# Shaping a Minibinder Against an L,D-Transpeptidase

A cysteine, set in a loop just beyond a histidine, was the landmark of our site on the target, an L,D-transpeptidase. Our binder was a minibinder of 73 residues. Every structure and binding outcome here came from a computational prediction, and none was measured at the bench.

Target sequence: MTGRAMCVDKTTRKLTWVINGVPQYSFEVRFGSKELPTREGTFSVQSKSRDHVSTLYHTPMPFAMFFSGGQAVHYSPDFAANGYNGASHGCVNVRNKALVTKLFNESRIGDKVIVYRS

Starting binder: MTVAEAKEIARRVLGKEARNINSVLEALRYVYVIYPAKDDKGNPAYKALQIPRDNPDKYKVIEEKDIYKLEHQ

Structure prediction before any mutation:
């Protein structure tokens, strides 16, 4: 597989950054609730915002990489504090601040975001 | 276009209204500078300066409903 992809596995709860089929690094992620689920499918990064604040929820979304209808991969202080004792409103929450910062700096608009269950 | 360049355009174009920039959204063809403003009824609402990367002089102000579409499209 050529190209660049964020492979987001809802079963393992891991995002893996992949370049030309080679995994670069992985980190833990948290998803939306049953009522507000993180969408599955093949998407691409549509827009990026380094210090984003949600216009809907007024909450910080650092290092936001939007891929589908307001759903983004972003750092979540709540996930860092509460782990899996909570859910997002559909976004892919990241608690490893260092690695999501690295991913934000490396990713480009158009990079694939593949959300699936293994 | 960089985030810094987009913010500078927003400050020049919007003046006092861009006192506190909420966030900057970088998309393929545009950069959006989102700022707190007011709707037609005077209630707090977001607006964004939509700046075309290919022709920054053709910027326009978009309303909160259109920002919502960006976050949902």
């Amino acid at each position: 597989m050529t190209g660049r992809a964020m492979c987001v596995d809802k079963t393992t709860r891991k995002l893996t950054w992949v370049i030309n089929g080679v995994p670069q690094y992985s980190f833990e992620v948290r998803f939306g609730s049953k009522e507000l689920p993180t969408r599955e499918g093949t998407f691409s990064v549509q827009s990026k915002s380094r210090d984003h604040v949600s216009t809907l929820y007024h909450t910080p979304m650092p290092f936001a990489m939007f891929f589908s209808g307001g759903q983004a991969v972003h750092y979540s202080p709540d996930f860092a504090a509460n782990g899996y004792n909570g859910a997002s409103h559909g976004c892919v929450n990241v608690r490893n601040k260092a690695l999501v910062t690295k991913l934000f700096n490396e990713s480009r608009i158009g990079d694939k975001v593949i959300v699936y269950r293994s | 276009m960089t985030v810094a360049e987009a913010k500078e355009i927003a400050r020049r174009v919007l003046g006092k209204e861009a006192r506190n920039i909420n966030s900057v959204l970088e998309a393929l063809r545009y950069v959006y500078v989102i700022y707190p403003a007011k709707d037609d009824k005077g209630n707090p609402a977001y607006k964004a300066l939509q700046i075309p990367r290919d022709n920054p002089d053709k910027y326009k102000v978009i309303e909160e409903k259109d920002i919502y579409k960006l976050e949902h499209q």

At the outset, the binder's first strand ran along target Ser47, Lys48 and Ser49. Binder Tyr46 rested against target Thr55 and His58, while Glu71, in the binder's tail, hydrogen-bonded to target His52 and Thr55. Each variant was made from the best design so far, which we'll call the template.

## Glu26→His and Ile34→Leu

Our model suggested that Glu26→His with Ile34→Leu severely hindered recognition of the target. Binder Glu26 had paired backbones with target Lys48, while Ile34, on the binder's second strand, had only grazed target His52 and Thr55. The variant could not be placed reliably, and neither substitution could be singled out. We kept the starting design.

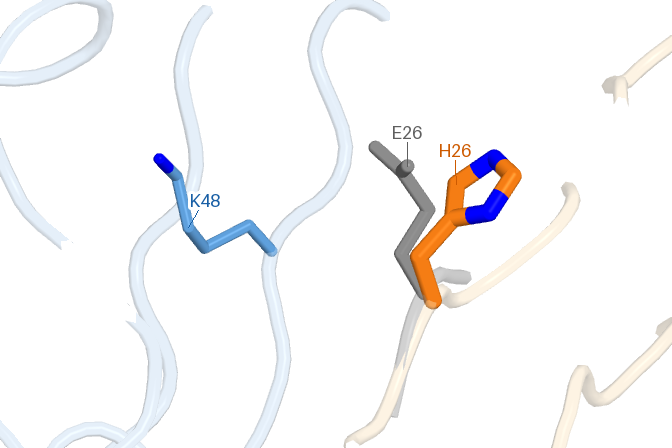
Glu26→His beside target Lys48, with the old side chain in gray, the new one in orange and the target in blue. The close-ups each come from a single predicted structure, whose polar contacts are dashed; the description keeps to bonds found in a majority of the models.

## Asn22→Trp, Leu25→Tyr and Ala27→Met

The complex bearing Asn22→Trp, Leu25→Tyr and Ala27→Met was predicted to be far looser than the template's. Binder Asn22 had hydrogen-bonded to the backbone of target Val53, Leu25 had leaned on target Ser47 and Phe66, and Ala27 had made only glancing contact. No dependable arrangement emerged. Perhaps the larger side chains together crowded the first strand; we kept none.

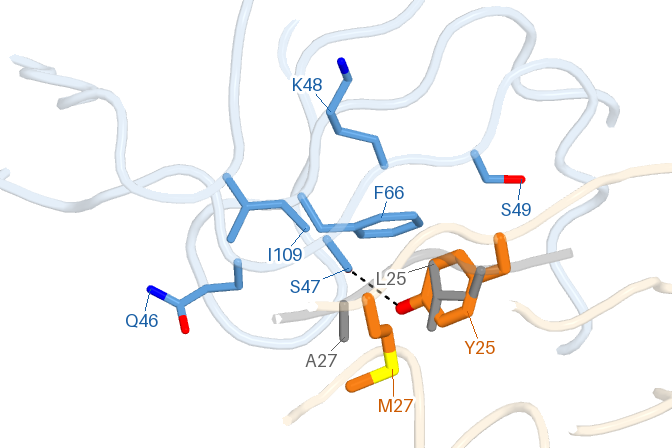
Leu25→Tyr and Ala27→Met, with target Gln46 through Ser49, Phe66 and Ile109.

## Ser23→Thr

So here was the deal with Ser23→Thr: it was predicted to bind worse. The threonine still lay against target His52, but traded serine's hydrogen bond to that residue for bonds to target Ser49 and Asp51. Binder Asn22 and Tyr46 also lost their bonds to the target. The extra methyl group may have nudged the first strand out of place, and serine stayed.

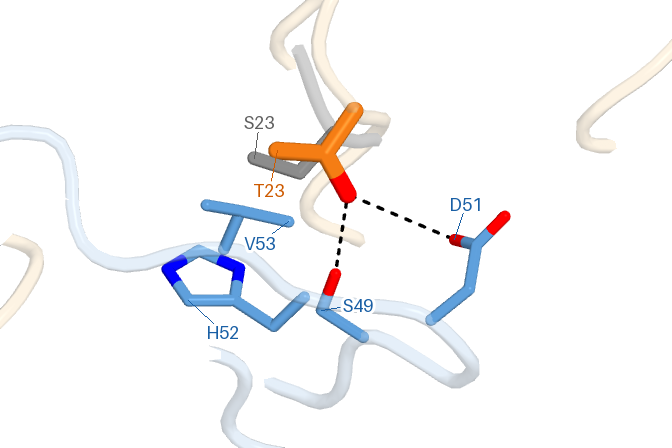
Ser23→Thr among target Ser49, Asp51, His52 and Val53.

## His72→Tyr

The computed verdict on His72→Tyr was essentially unchanged binding. In the binder's tail, histidine had rested on target Gly69, and tyrosine rested on neighbouring Gly70 instead. That looked like an even trade, and the template stood.

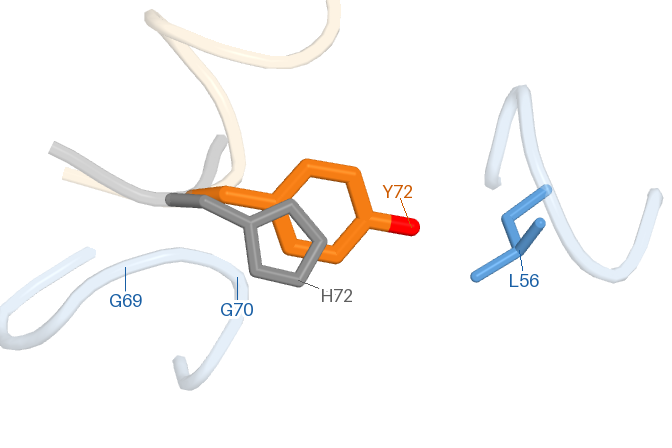
His72→Tyr near target Leu56, Gly69 and Gly70.

## Ile67→Val

Given Ile67→Val, the variant was expected to surpass the template in binding. This loop isoleucine had just brushed target Thr55, and valine made no lasting contact at all. However, binder His72 gained contact with target Leu56, so the smaller side chain may have let the tail settle differently. This became our template.

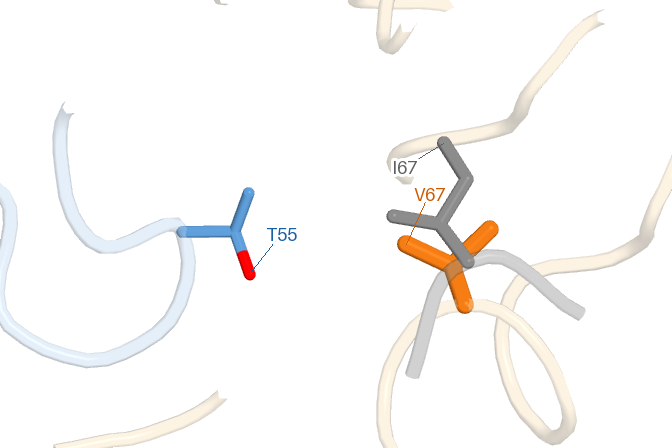
Ile67→Val beside target Thr55.

## Glu26→Lys, Leu28→Gly and Tyr46→Trp

Modelling suggested that Glu26→Lys, Leu28→Gly and Tyr46→Trp together greatly impaired recognition. Binder Glu26 had paired with target Lys48, Leu28 had covered target Ile109, and Tyr46 had lain on target Thr55 and His58. With no trustworthy complex to inspect, the charge reversal, the lost hydrophobic side chain and the larger ring all remained suspects. We dropped them all.

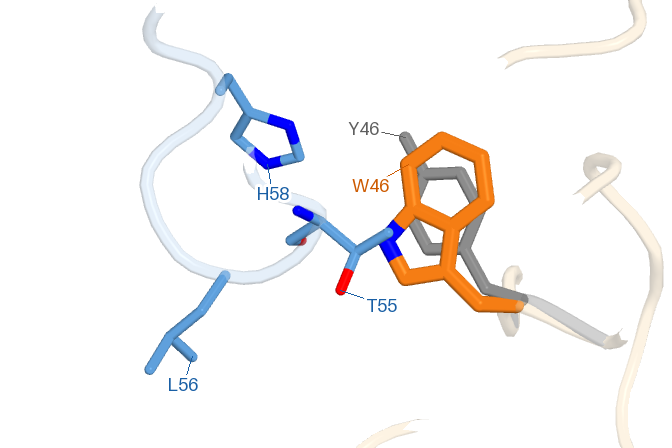
Tyr46→Trp with target Thr55, Leu56 and His58, the variant superimposed on the earlier design's pose.

## Asn22→Thr, Ala27→Leu and Gln73→Thr

The complex carrying Asn22→Thr, Ala27→Leu and Gln73→Thr was predicted to be about as tight as the template's. Binder position 22 gave up its bond to the backbone of target Val53, but binder Ser23 picked one up. Leu27 settled against target Ser47 and Thr73 paired backbones with target Gly69, while binder Leu28 left target Ile109. Gains and losses apparently cancelled, and the template stayed.

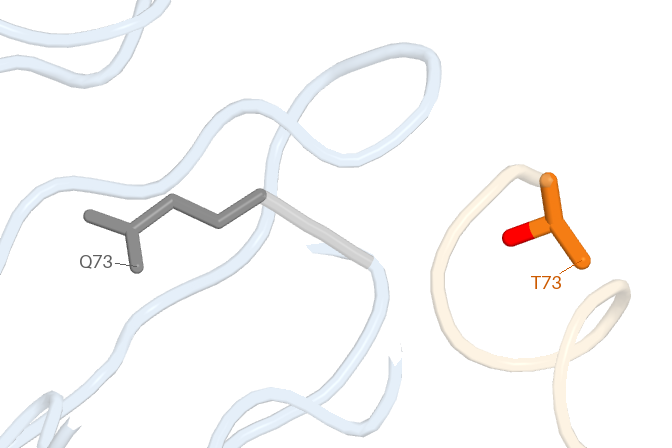
Gln73→Thr, with the old binder superimposed on the new pose.

## Glu26→Arg

Here was the story with Glu26→Arg: predicted binding was far worse. The backbone hydrogen bond to target Lys48 survived, so the contacts alone did not explain it. Charge plausibly did, since arginine put a positive group near a lysine. The earlier histidine and lysine variants also removed the negative charge and fared badly, though alongside other substitutions. We retained glutamate.

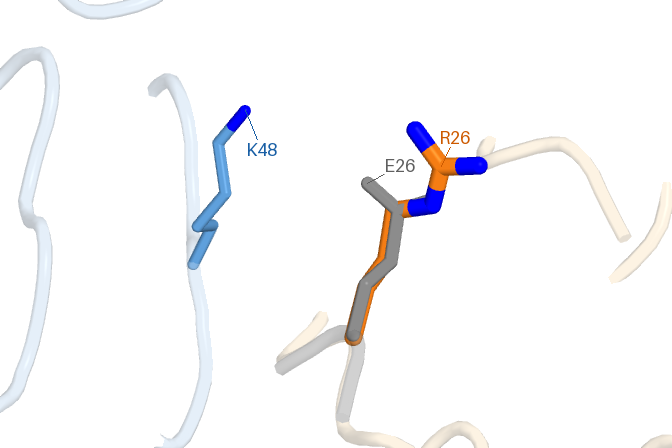
Glu26→Arg next to target Lys48.

## Lys69→Arg

For Lys69→Arg, the modelled verdict was much the same binding. The binder's lysine had skimmed target Gly69 and Gly70, and arginine skimmed only the latter. Keeping the charge at so peripheral a loop position probably changed little. We left the lysine in place.

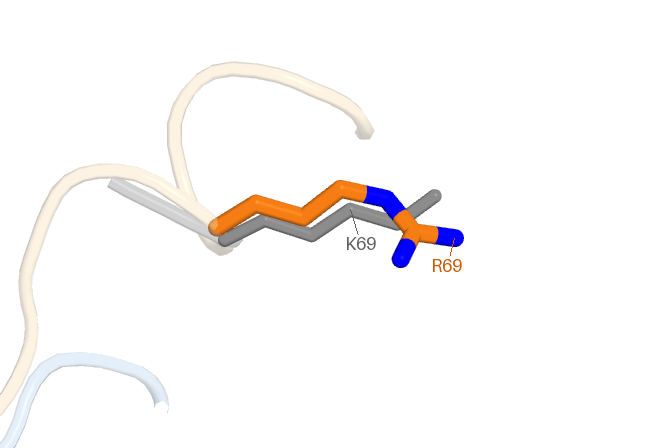
The binder's Lys69→Arg substitution in close-up.

## Glu64→Trp and Glu71→Asp

With Glu64→Trp and Glu71→Asp, the variant was expected to outdo the template in binding. Binder Glu64 had no persistent partner, whereas tryptophan reached from its loop to target Thr55. Asp71 kept glutamate's hydrogen bonds to target His52 and Thr55, and its packing moved from target His52, Thr55 and Phe66 to Ser54 and Thr55. The broad ring, the shorter acid or both could have helped. Both went forward.

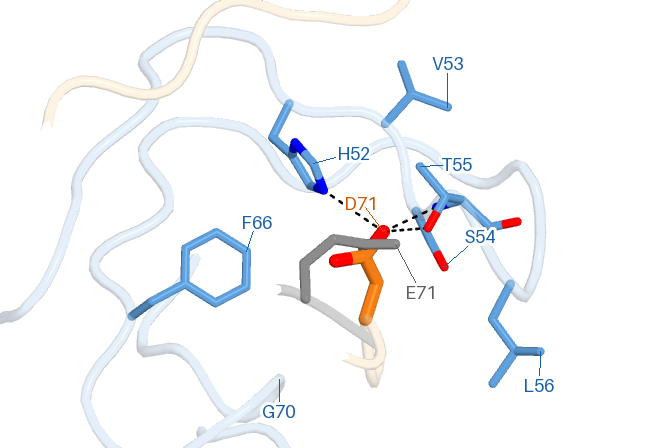
Glu71→Asp with target His52 through Leu56, Phe66 and Gly70.

## Tyr68→Lys, Leu70→Gly and His72→Tyr

Our model indicated that Tyr68→Lys, Leu70→Gly and His72→Tyr together enhanced recognition. Binder Tyr68 had by now been resting on target Gly69; lysine bonded to that residue's backbone and also lay along target Phe66 and Gly70. Binder position 70 remained marginal. Tyr72 kept histidine's backbone pairing with target Gly70, gave up contact with target Gln71 and a bond to His89, and pressed against target Leu56 and His89. Binder Asp71 gained a bond to the backbone of target Leu56 and contact with Phe66.

Remember that His72→Tyr alone had been neutral earlier, so any benefit from it probably depended on its new neighbours. All three entered the template.

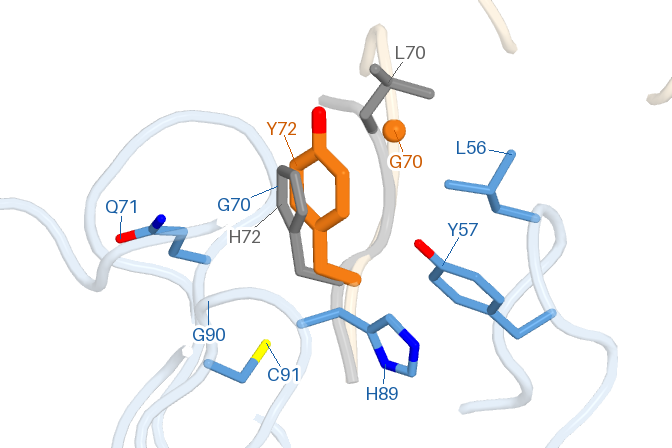
His72→Tyr and Leu70→Gly, with target residues including Leu56, Tyr57, Gly70, His89 and Cys91.

## Lys68→Asp

The complex with Lys68→Asp was predicted to be looser than the template's. Aspartate formed a salt bridge with target Arg39, but abandoned lysine's contacts with target Phe66, Gly69 and Gly70. Binder Tyr72 gained target Tyr57 yet lost its backbone pairing, and binder Trp64 and Asp71 also shed contacts. A new salt bridge seemingly could not pay for an unsettled tail. Lysine stayed.

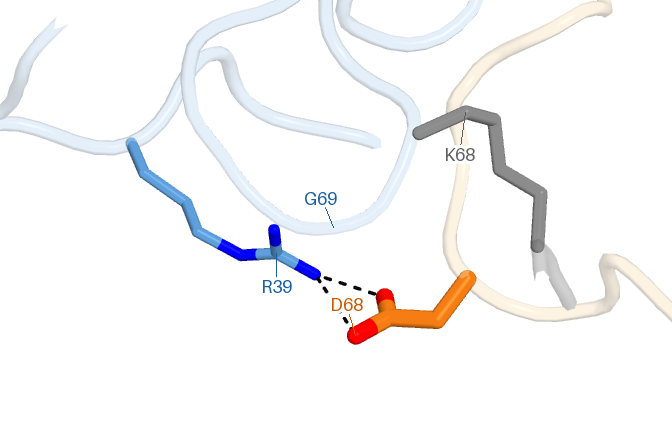
Lys68→Asp with target Arg39 and Gly69, the old binder overlaid on the new pose.

## Gly70→Tyr

The deal with Gly70→Tyr was that it bound worse in the model. The binder's glycine had hardly met the target, and tyrosine found no stable partner. Meanwhile, binder Lys68 lost its bond to target Gly69 and its contact with target Phe66 and Gly70. Glycine may have allowed a turn that bulkier residues made less easily, and we kept it.

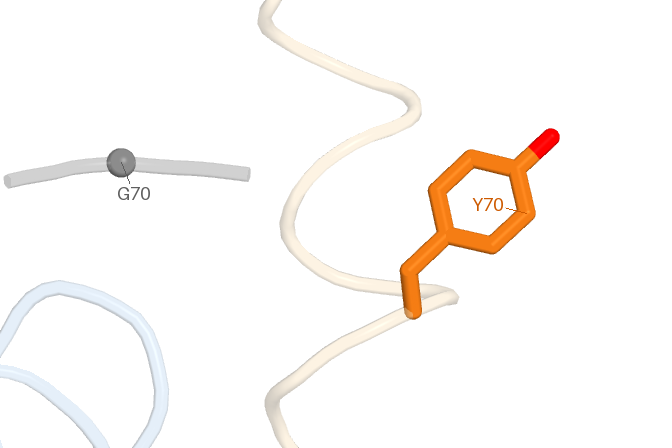
Gly70→Tyr, with the old binder overlaid on the new pose.

## Asn22→Phe

The predicted verdict on Asn22→Phe was sharply reduced binding. The ring lay against target Val53 and Thr55 but could not replace asparagine's hydrogen bond to the Val53 backbone. A small polar residue seemed to suit this spot, consistent with the mixed variants in which threonine was tolerated and tryptophan fared badly. Asparagine remained.

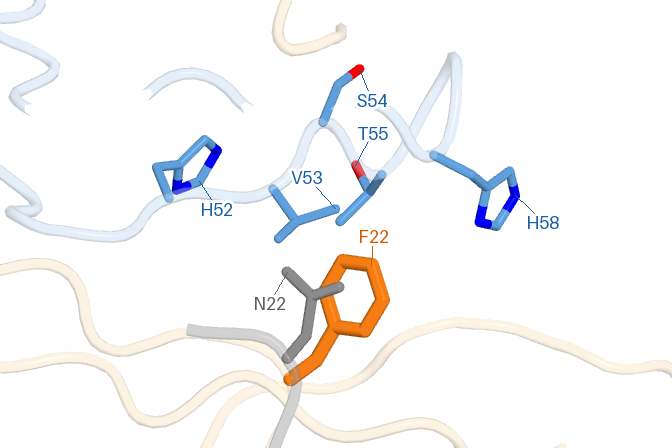
Asn22→Phe beside target His52 through Thr55 and His58.

## Val24→Glu and Tyr72→Gln

Given Val24→Glu and Tyr72→Gln, the variant was expected to fall short of the template in binding. Both positions kept their backbone bonds, to target Ser49 and Gly70 respectively. Gln72 added contact with target Gln71 and a bond to the His89 backbone but lost target Leu56, while binder Trp64 and Lys68 also lost contacts. The missing ring or the new charge on the strand might have been responsible. Neither substitution was kept.

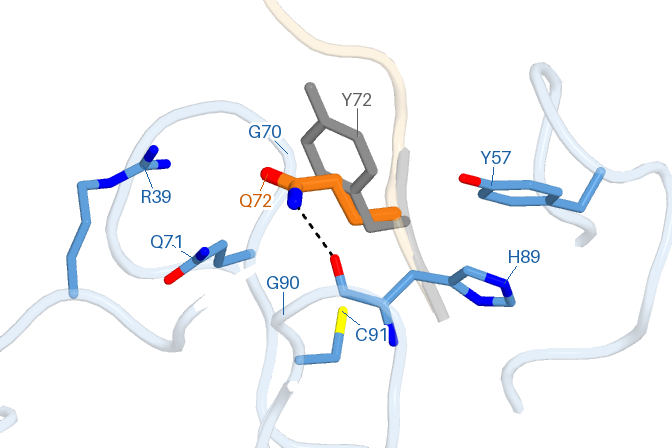
Tyr72→Gln with target residues including Tyr57, Gly70, Gln71 and His89.

## Leu28→Ile and Asp71→Tyr

The model suggested that Leu28→Ile with Asp71→Tyr hindered recognition. Isoleucine still met target Ile109. Tyrosine, however, left aspartate's hydrogen-bond network with target His52, Ser54, Thr55 and Leu56 to lie on target Gly69. The binder shifted, and its Trp64 and Lys68 lost hydrogen bonds. Position 71 seemed the likelier cause, though it was not isolated. The template stood.

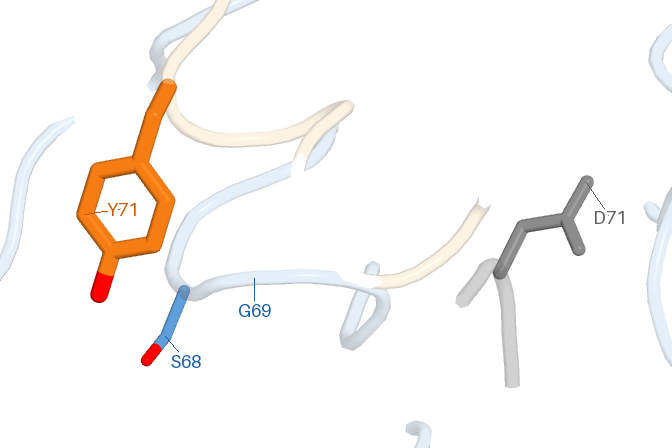
Asp71→Tyr near target Ser68 and Gly69, with the old binder placed on the new pose.

## Asp71→Asn and Gln73→His

With Asp71→Asn and Gln73→His, the modelled complex was looser than the template's. Binder Asp71 had held its polar network, and Gln73 had nestled against target Tyr57, Thr59 and His89, hydrogen-bonding to the latter two. Neither replacement held on to the target, and binder Lys68 lost contacts too. Asparagine has nearly aspartate's shape, so charge may have mattered, but the histidine could equally have contributed. We kept neither.

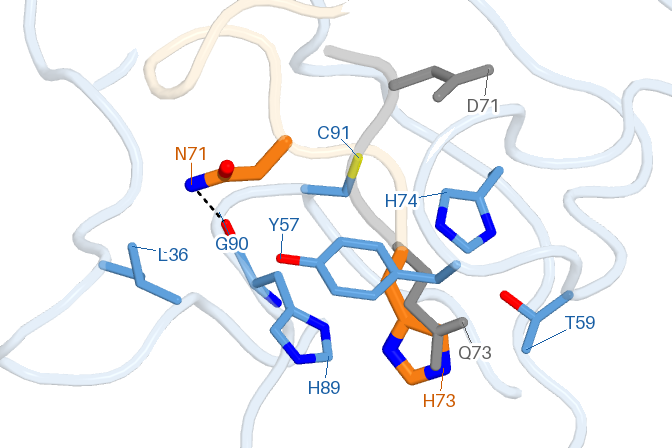
Asp71→Asn and Gln73→His with target residues including Tyr57, Thr59, His89 and Cys91, the old binder placed on the new pose.

## Leu25→Tyr

And here was the deal with Leu25→Tyr: it was predicted to bind less well. Tyrosine kept leucine's contacts with target Ser47 and Phe66 and added a hydrogen bond to Ser47. But binder Lys68 came away from target Phe66 and Gly70, and Trp64 lost its bond to target Thr55. Strand and tail shared target Phe66, so a larger ring on one may have displaced the other. Leucine stayed.

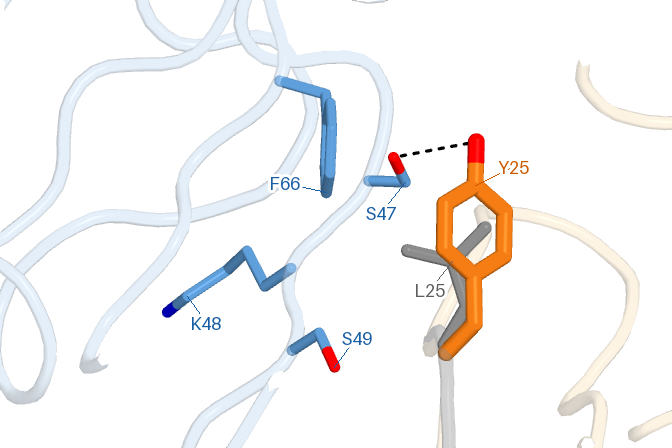
Leu25→Tyr against target Ser47, Lys48, Ser49 and Phe66.

## What the target wanted

The best design overall carried Glu64→Trp, Ile67→Val, Tyr68→Lys, Leu70→Gly, Glu71→Asp and His72→Tyr. It was predicted to bind far better than the starting design, with a confidently modelled interface.

Final binder: MTVAEAKEIARRVLGKEARNINSVLEALRYVYVIYPAKDDKGNPAYKALQIPRDNPDKYKVIEWKDVKKGDYQ

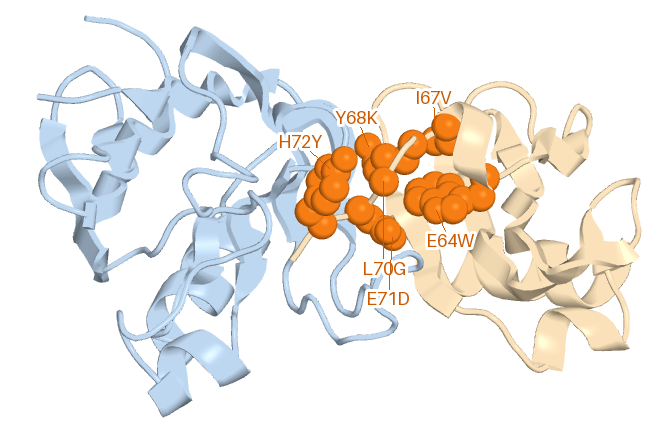
The whole final complex, with the target in pale blue, the binder in pale orange and side chains that differ from the start as orange spheres.

So what did the predictions favor? Along the binder's first strand, they favored what was already there: small polar residues at 22 and 23 for target Val53 and His52, leucine at 25 against target Phe66, and glutamate at 26 beside target Lys48. Binder Val24, Leu28 and Tyr46 also carried the interface, although none was tested alone.

In the binder's tail, they favored a combination: tryptophan at 64 on target Thr55, a compact valine at 67, a long, positive lysine at 68 and glycine at 70. Binder Asp71 tied into the target's His52 loop, while aromatic Tyr72 and polar Gln73 reached target His89, close to our landmark, Cys91.

They disfavored aromatic rings at binder positions 22, 25 and 70, threonine at 23, arginine at 26, aspartate at 68 and, less certainly, loss of the acid at 71. Above all, they favored keeping strand and tail seated together over gaining a local bond at the expense of contacts elsewhere.